Nanobody variants against a DUF952 domain-containing protein

The target is a DUF952 domain-containing protein from Bacillota.

Target sequence: MILHCIKKIDWEDRKNKTSWGEEELAKDGFIHCSTIELFWRVTKFFEEVEDELVILCIDEDQLDSEVVYEDTENTGKLFPHVYGLINNDAVVDVLPYLRDEEGQYIKNKEFIEFEDE

Starting nanobody, numbered sequentially along the chain: EVQLVESGGGLVQPGGSLRLSCAASGFTVSDNLMIWVRQAPGKGLEWIGRINTGDSILYAPSLKSLVTISRDNSKNTLYLQMNSLRAEDTATYYCVRIYIINKILIDRHWGQGTTVTVSS

In silico complex, binder last:
């Protein structure tokens, strides 16, 4: 299970396509994802995003594109990167990105059994 | 020493065709994820497509009818065939090697690029 977080409005534009990710590939050469255990580390990038966000839950074994675990940000942790487009039949769930009253990330109940790394 | 050398770029008229080559040394192309990307002047990278170790080929949807990726294992060479070229296809084209074991990146290499200019 790997996670990709985007604005809800962007997901609404993509959810009926066969595949997507052209913009992410153009920016980075791959699509940034996270494991459930590492996701808390990337929530800082969404702190200033006022838009409603969703978490795409992706079964990496159903992706047509290669998933490569690497540390491009010198974090000491290997993050999954998708080298190609994401086919929507690999998206197995769409969860809300939860925030408290102060705008801070709240871990989804579906992830509670996974310890943060 | 690992090398990737792209070739076959140049000036071509709109509607023309061009085949780019990526000659590899120091590794076997069929054992690696091989990707074509391009970068137009002043633009970000654009992913074109890839061929993986299982010989599966995937293309960007907007380019799917215009390009063909192939590999000649006897020459250790990756190809990009481009047809019906347009001015917007003007870019530097790169091949990229990604070597993975158990989904973990082992090595990544970029070629130097070959420039395609589509102009009348």
């Amino acid at each position: 299970m790997i996670l990709h977080c985007i604005k809800k409005i962007d997901w609404e534009d993509r959810k009926n396509k066969t595949s997507w990710g052209e913009e992410e590939l153009a920016k980075d050469g791959f699509i940034h994802c996270s494991t459930i255990e590492l996701f808390w580390r990337v929530t800082k990038f969404f702190e200033e995003v006022e838009d409603e966000l969703v978490i795409l839950c992706i079964d990496e074994d159903q992706l047509d594109s290669e998933v490569v675990y690497e540390d491009t940000e010198n974090t000491g942790k290997l993050f999954p990167h998708v080298y190609g487009l994401i086919n929507n039949d690999a998206v197995v769930d769409v969860l809300p990105y939860l925030r408290d009253e102060e705008g801070q990330y709240i871990k989804n109940k579906e992830f509670i059994e996974f310890e943060d790394e | 020493e690992v090398q990737l050398v792209e070739s076959g770029g140049g000036l071509v008229q709109p509607g023309g065709s061009l085949r780019l080559s990526c000659a590899a040394s120091g590794f076997t192309v069929s054992d690696n994820l091989m990707i074509w990307v391009r970068q137009a002047p002043g633009k970000g990278l654009e992913w074109i497509g890839r061929i993986n170790t299982g010989d599966s080929i995937l293309y960007a949807p907007s380019l799917k009818s215009l390009v063909t990726i192939s590999r000649d294992n006897s020459k250790n060479t990756l190809y990009l065939q481009m047809n019906s070229l347009r001015a917007e296809d003007t870019a530097t084209y790169y091949c990229v090697r990604i070597y993975i074991i158990n989904k973990i990146l082992i090595d990544r290499h970029w070629g130097q690029g070959t420039t395609v200019t589509v102009s009348s």

All structures and outcomes here come from computation, and none has been measured.

1. The starting nanobody is our first reference. The mutation p.Arg50His replaces a CDR2 arginine that forms a salt bridge with target Glu66 and a hydrogen bond to the Asp64 backbone. This binder should bind much more avidly than the reference, and it takes over that role. His50 lies against target Tyr83 and hydrogen-bonds to its backbone. Binder Thr53 replaces Asn52 as a hydrogen-bond partner of Glu66, and CDR3 gains packing on target Val67 and Tyr69. The shorter side chain may let the whole binding face settle differently.

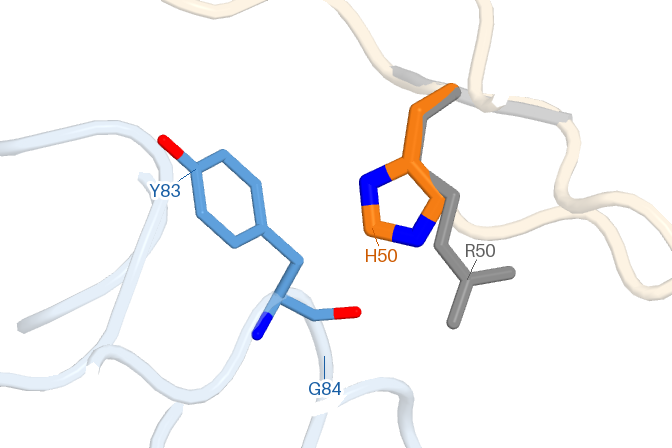
The p.Arg50His site near target Tyr83 and Gly84, with the old binder superposed on the new pose, the old side chain gray, the new one orange and target residues blue. These views use one predicted model apiece and draw its polar contacts as dashes; the text goes by what most predictions agree on, which may be fewer bonds.

2. In CDR3, p.Leu105Tyr changes a leucine that rests on target Val68 and Glu70 and pairs backbone to backbone with Tyr69. The predicted effect on binding is strongly unfavorable. Tyrosine keeps the backbone bond and the Glu70 contact but leaves Val68, while binder Lys103 loses target Val67. The long, flat side chain probably fits this strand less well than a branched aliphatic one.

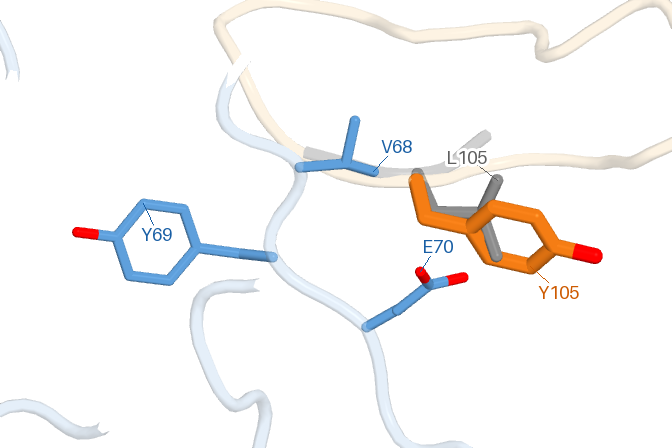
The p.Leu105Tyr site with target Val68, Tyr69 and Glu70.

3. With p.Arg108Glu, the charge is reversed at a CDR3 residue that forms a salt bridge with target Glu70 and a hydrogen bond with Tyr83. Versus the reference, this variant is predicted to be a far weaker binder. It cannot be placed reliably on the target, so there are no new contacts to read. Repulsion from Glu70 is a plausible cause.

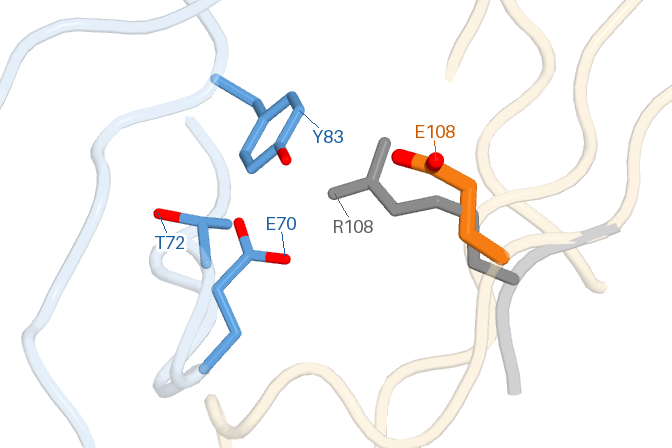
The p.Arg108Glu variant superposed on the reference pose, with target Glu70, Thr72 and Tyr83.

4. The CDR1 mutation p.Leu33Phe enlarges a leucine that, in the reference, leans on target Tyr83. The resulting binder is expected to bind much less avidly. Phe33 touches both Tyr83 and Glu66, but binder Thr53 loses its hydrogen bond to Glu66, and some CDR3 packing goes too. The ring seems to make room for itself at its neighbors' expense.

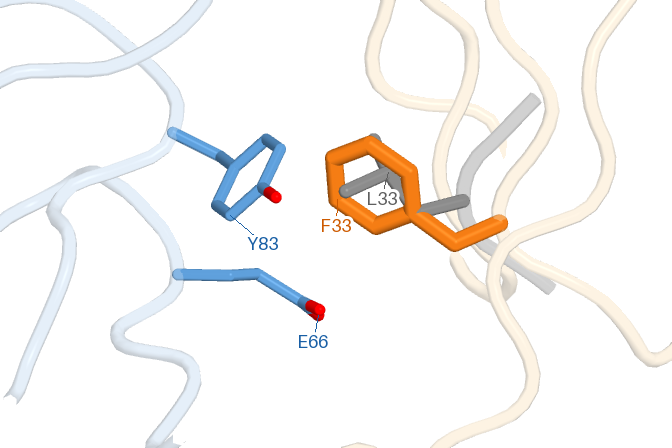
The p.Leu33Phe site with target Glu66 and Tyr83.

5. In CDR2, p.Leu58Val shortens a side chain that covers the target loop at Gly84 and Leu85. The computed effect is unfavorable. Valine only grazes those residues, and binder Ile104 and Leu105 also lose packing. It is probably too short to fill the space leucine occupies.

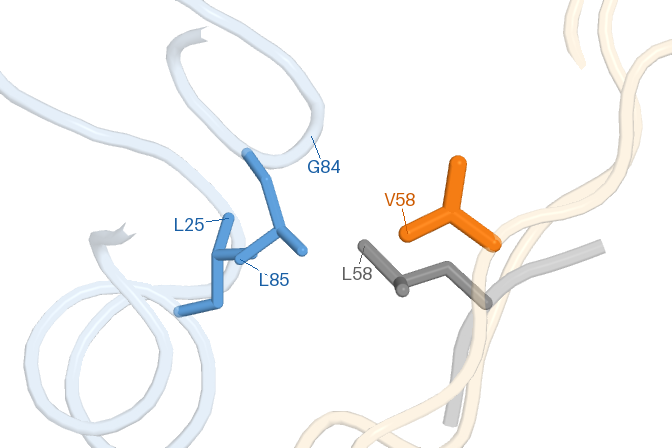
The p.Leu58Val site with target Leu25, Gly84 and Leu85.

6. The mutation p.Asn52Arg puts a positive charge where a CDR2 asparagine lies against target Glu66. Relative to the reference, the variant is modelled as much the weaker binder. Arg52 does form a salt bridge with Glu66, but binder Thr53 loses its hydrogen bond to that glutamate, and Ile104 comes off target Tyr69. The new ion pair apparently does not repay what the bulky arginine displaces.

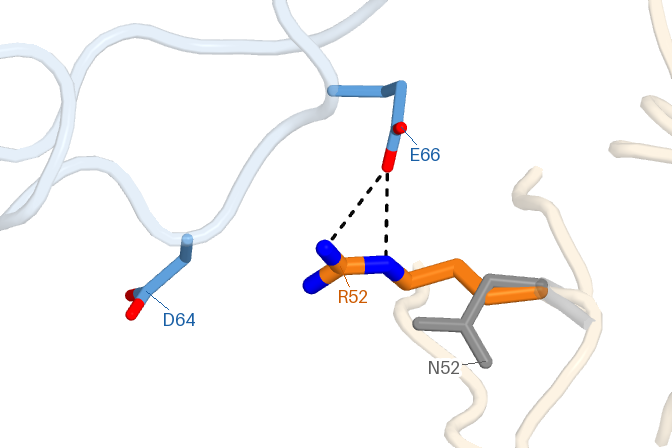
The p.Asn52Arg site with target Asp64 and Glu66, the old binder superposed on the new pose.

7. In CDR1, p.Ile35Tyr replaces an isoleucine in contact with target Tyr83. This nanobody is predicted to bind far less avidly than the reference. Despite its size, Tyr35 makes only glancing contact with Tyr83, and CDR3 loses packing on target Val67, Tyr69 and Leu78. The site likely has room only for a compact side chain.

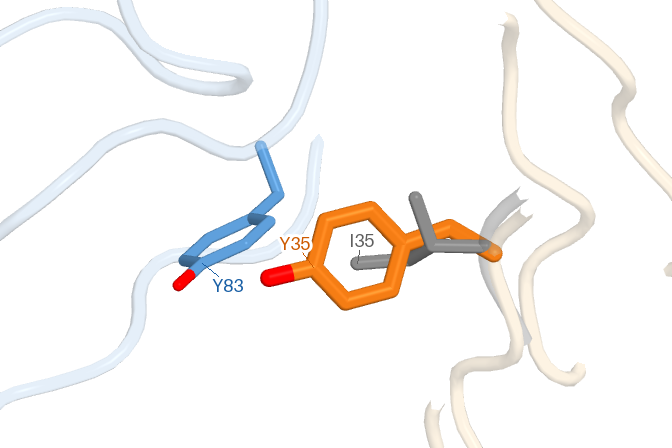
The p.Ile35Tyr site with target Tyr83.

8. The mutation p.Lys103Val removes a CDR3 lysine that forms salt bridges with target Glu60 and Asp61, lies along Val67 and Tyr69, and shares a backbone hydrogen bond with Tyr69. The prediction is strongly unfavorable. No dependable binding geometry emerges. Valine has neither the charge nor the reach to engage the acidic pair on the target helix, which probably accounts for the loss.

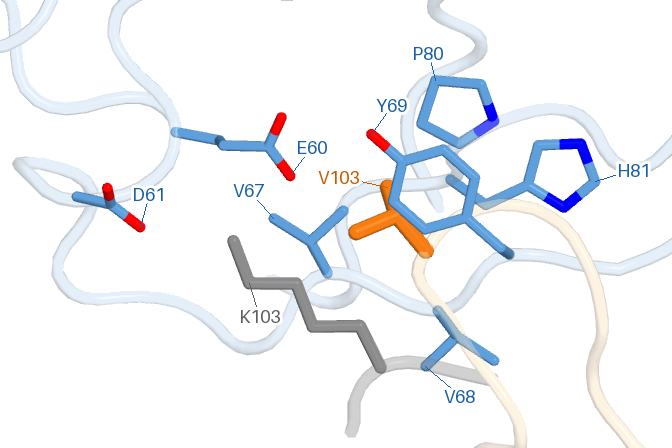
The p.Lys103Val variant superposed on the reference pose, with target residues including Glu60, Asp61, Val67 and Tyr69.

9. Also in CDR3, p.Ile100Val trims one carbon from a side chain touching target Glu66 and Val68. The variant is predicted to bind about as well as the reference, which stays unchanged. Val100 keeps Val68 and gives up Glu66. The contacts of binder Lys103 with target Val67 and binder Ile104 with target Tyr69 also disappear, which suggests that losing these alone does not explain the large drops in other variants.

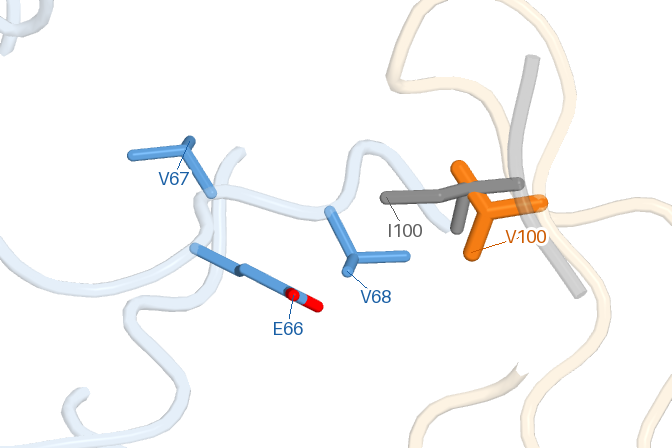
The p.Ile100Val site with target Glu66, Val67 and Val68.

10. With p.Arg108Asn, a short neutral amide replaces the CDR3 arginine that engages target Glu70 and Tyr83. The binder is expected to hold the target much less avidly than the reference does. Asn108 finds no lasting partner, so both the salt bridge and the hydrogen bond are gone. Simply losing these interactions appears costly, even with no repulsion added.

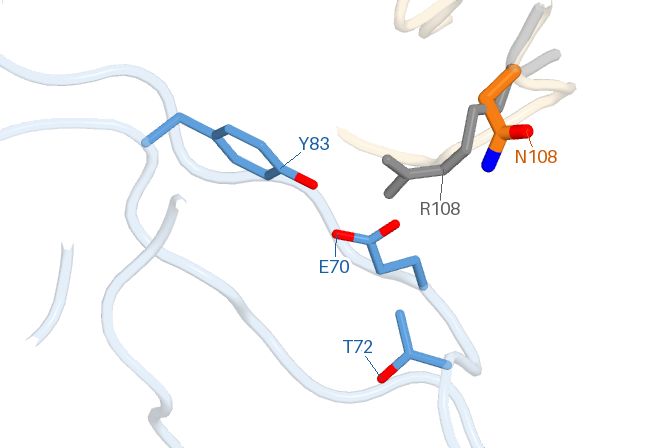
The p.Arg108Asn site with target Glu70, Thr72 and Tyr83.

11. At the same position, p.Arg108Lys puts an amine in place of the guanidinium group bonded to target Glu70 and Tyr83. The modelled effect is favorable, and this variant, carrying p.Arg50His/p.Arg108Lys, becomes the reference. Lysine makes the same salt bridge and hydrogen bond, so the contacts do not explain the gain. Its smaller charged tip may fit more easily between the two partners.

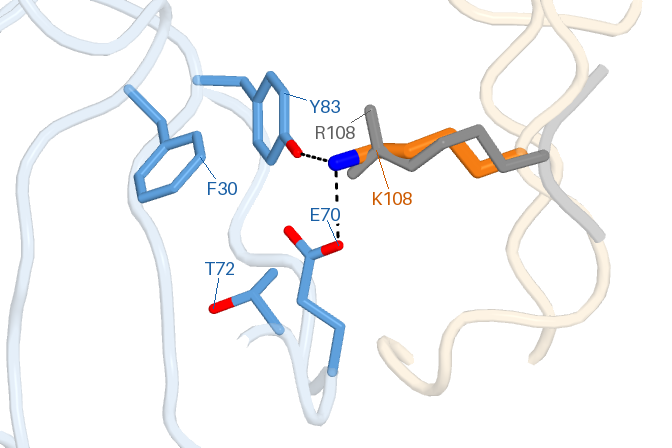
The p.Arg108Lys site with target Phe30, Glu70, Thr72 and Tyr83.

12. The mutation p.Lys108His exchanges that lysine, with its bonds to target Glu70 and Tyr83, for an imidazole side chain. Versus the reference, this is predicted to be a much weaker binder. His108 holds no consistent contact with the target. Histidine is shorter and mostly uncharged at neutral pH, so the position seems to need length and positive charge together.

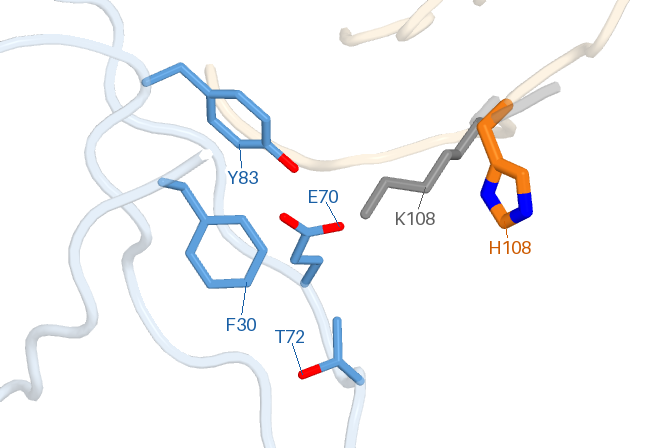
The p.Lys108His site with target Phe30, Glu70, Thr72 and Tyr83.

13. In CDR3, p.Ile100Phe replaces an isoleucine that, in the current reference, touches only target Val68. This binder is expected to bind more avidly, and it becomes the reference. Phe100 spans Val68 and Glu66. Binder Asn52 and Thr53 also gain packing on Glu66, and Thr53 adds a backbone hydrogen bond to it. The broad ring may help hold the glutamate where CDR2 can engage it.

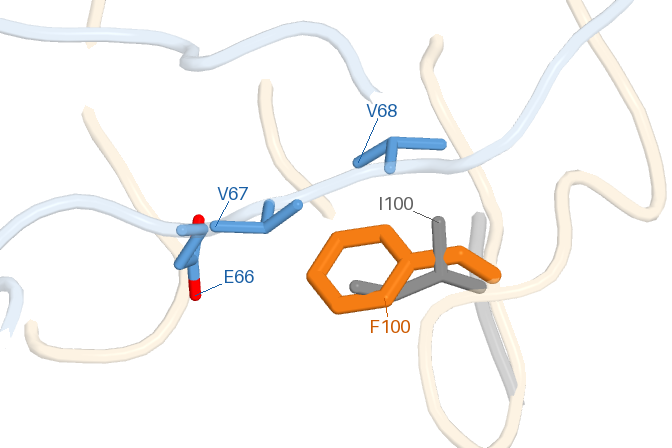
The p.Ile100Phe site with target Glu66, Val67 and Val68.

14. The mutation p.Leu33Trp puts an indole where the CDR1 leucine meets target Tyr83. Its computed effect is strongly unfavorable. The model gives no trustworthy arrangement of the complex, so contacts cannot tell us why. Crowding is a reasonable guess, given the result with phenylalanine here.

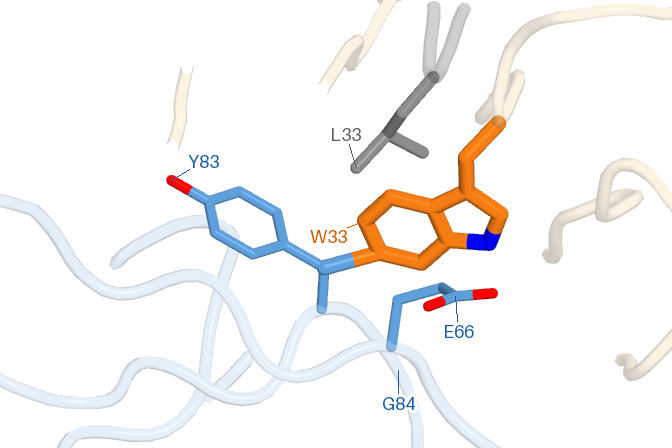
The p.Leu33Trp site with target Glu66, Tyr83 and Gly84.

15. Now p.Asn52Arg is made with Phe100 and Lys108 present, again replacing the CDR2 asparagine that rests on target Glu66. Against this reference, the variant is predicted to be the weaker binder. Arg52 packs against Glu66, forms a salt bridge with it and hydrogen-bonds to the target Asp64 backbone, but binder Thr53 loses its packing and hydrogen bonds with Glu66. In both backgrounds, arginine appears to compete with a neighbor that already serves the glutamate well.

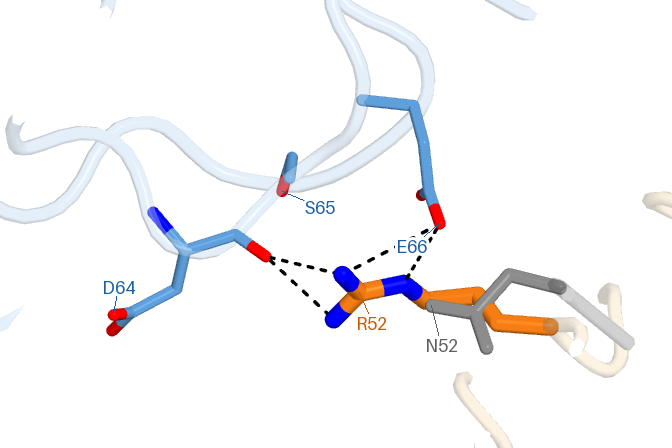
The p.Asn52Arg site with target Asp64, Ser65 and Glu66.

16. In CDR2, p.Leu58Phe substitutes an aromatic ring for the leucine over target Gly84 and Leu85. The binder is expected to bind less avidly than the reference. Phe58 keeps both contacts, and binder His50 regains a hydrogen bond to the target Tyr83 backbone that the current reference lacks. However, binder Ile98 loses its packing on Tyr83, and Lys108 its hydrogen bond to it. The extra bulk may shift how the nanobody sits around that tyrosine.

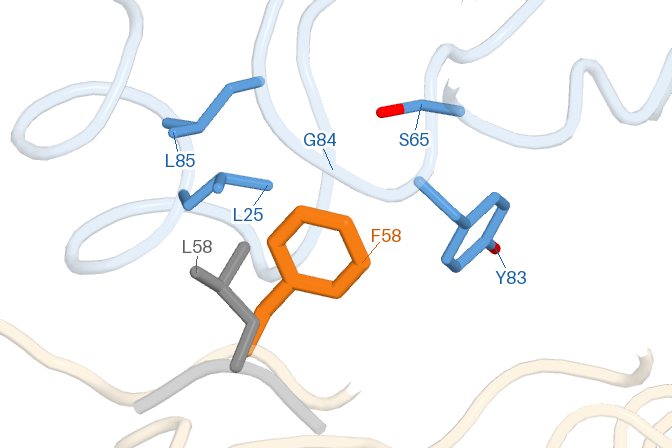
The p.Leu58Phe site with target Leu25, Ser65, Tyr83, Gly84 and Leu85.

17. With p.Leu33Asn, the CDR1 leucine against target Tyr83 becomes a polar residue of similar shape. The prediction is strongly unfavorable. The nanobody's position is too uncertain to assign contacts. An amide is probably a poor substitute for hydrocarbon against the tyrosine. Together with the aromatic variants, this suggests that both moderate size and hydrophobicity matter here.

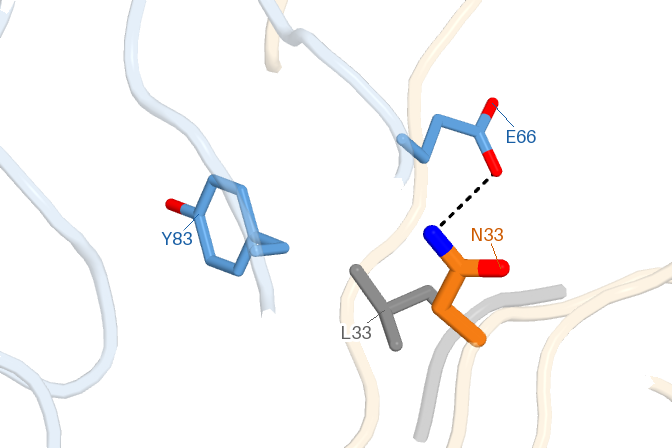
The p.Leu33Asn site with target Glu66 and Tyr83.

18. The mutation p.Lys103Phe replaces the CDR3 lysine that pairs with target Glu60 and Asp61, runs along Val67 and Tyr69, and bonds to the Tyr69 backbone. Versus the reference, the variant is modelled as a far weaker binder. The nanobody docks differently, with Phe103 against target His32, Phe45 and Phe46. As with valine, removing the charge seems to release an anchor of the original binding mode.

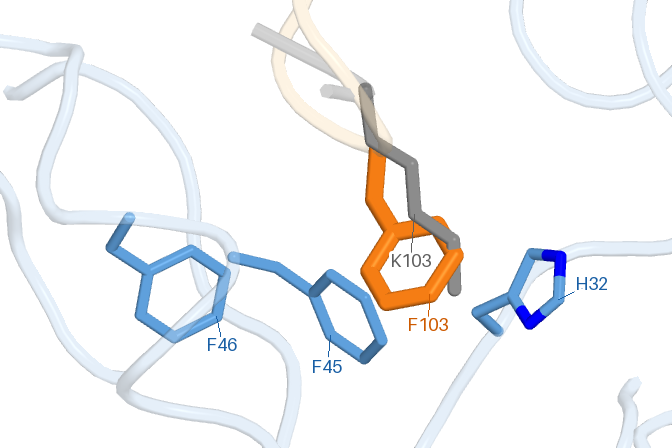
The p.Lys103Phe site with target His32, Phe45 and Phe46, the old binder superposed on the new pose.

The best design in the series is p.Arg50His/p.Ile100Phe/p.Arg108Lys. It is predicted to bind much better than the starting nanobody, and its interface is modelled with confidence.

Final sequence: EVQLVESGGGLVQPGGSLRLSCAASGFTVSDNLMIWVRQAPGKGLEWIGHINTGDSILYAPSLKSLVTISRDNSKNTLYLQMNSLRAEDTATYYCVRIYFINKILIDKHWGQGTTVTVSS

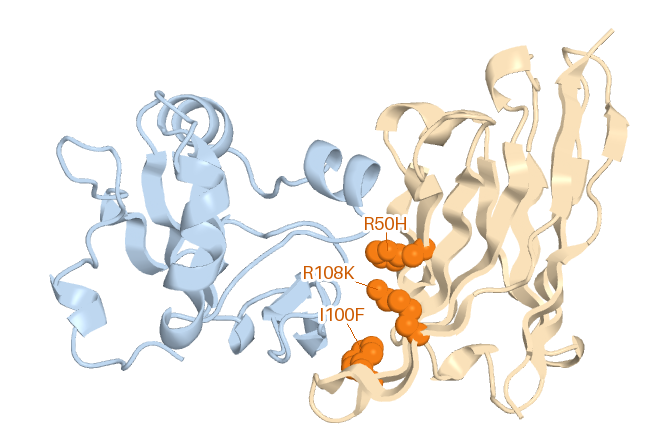
The whole final complex, with the target pale blue, the binder pale orange and the side chains that differ from the start as orange spheres.

The predictions favor a binder that lays CDR3 along the target strand from Val67 to Glu70 and secures it with two long, positively charged side chains. Binder Lys103 meets target Glu60 and Asp61, and neither hydrophobic replacement is tolerated. Binder position 108 meets target Glu70 and Tyr83, where lysine outranks arginine and shorter neutral or acidic residues fare badly. Binder residues 103 and 105 both hydrogen-bond to the target Tyr69 backbone. Over target Val68, leucine is preferred to tyrosine at binder position 105, and phenylalanine to isoleucine at 100.

Around the target loop from Tyr83 to Leu85, the models favor medium-sized aliphatic side chains: binder Leu33, Ile35 and Leu58. Aromatic residues are best avoided at all three, as are asparagine at 33 and the shorter valine at 58. Binder Trp47, Pro61, Ile98 and Ile104 add packing, but no variant tests them.

At target Glu66, the preferred arrangement is packing from binder Asn52 and Phe100 with hydrogen bonds from Thr53. Arginine at binder position 50 or 52 forms a salt bridge there, yet ranks below histidine and asparagine respectively. His50 is not among the final design's contacts, so its benefit may lie largely in removing the arginine. Positive charge is thus predicted to pay at target Glu60, Asp61 and Glu70, while arginine beside Glu66 is best avoided.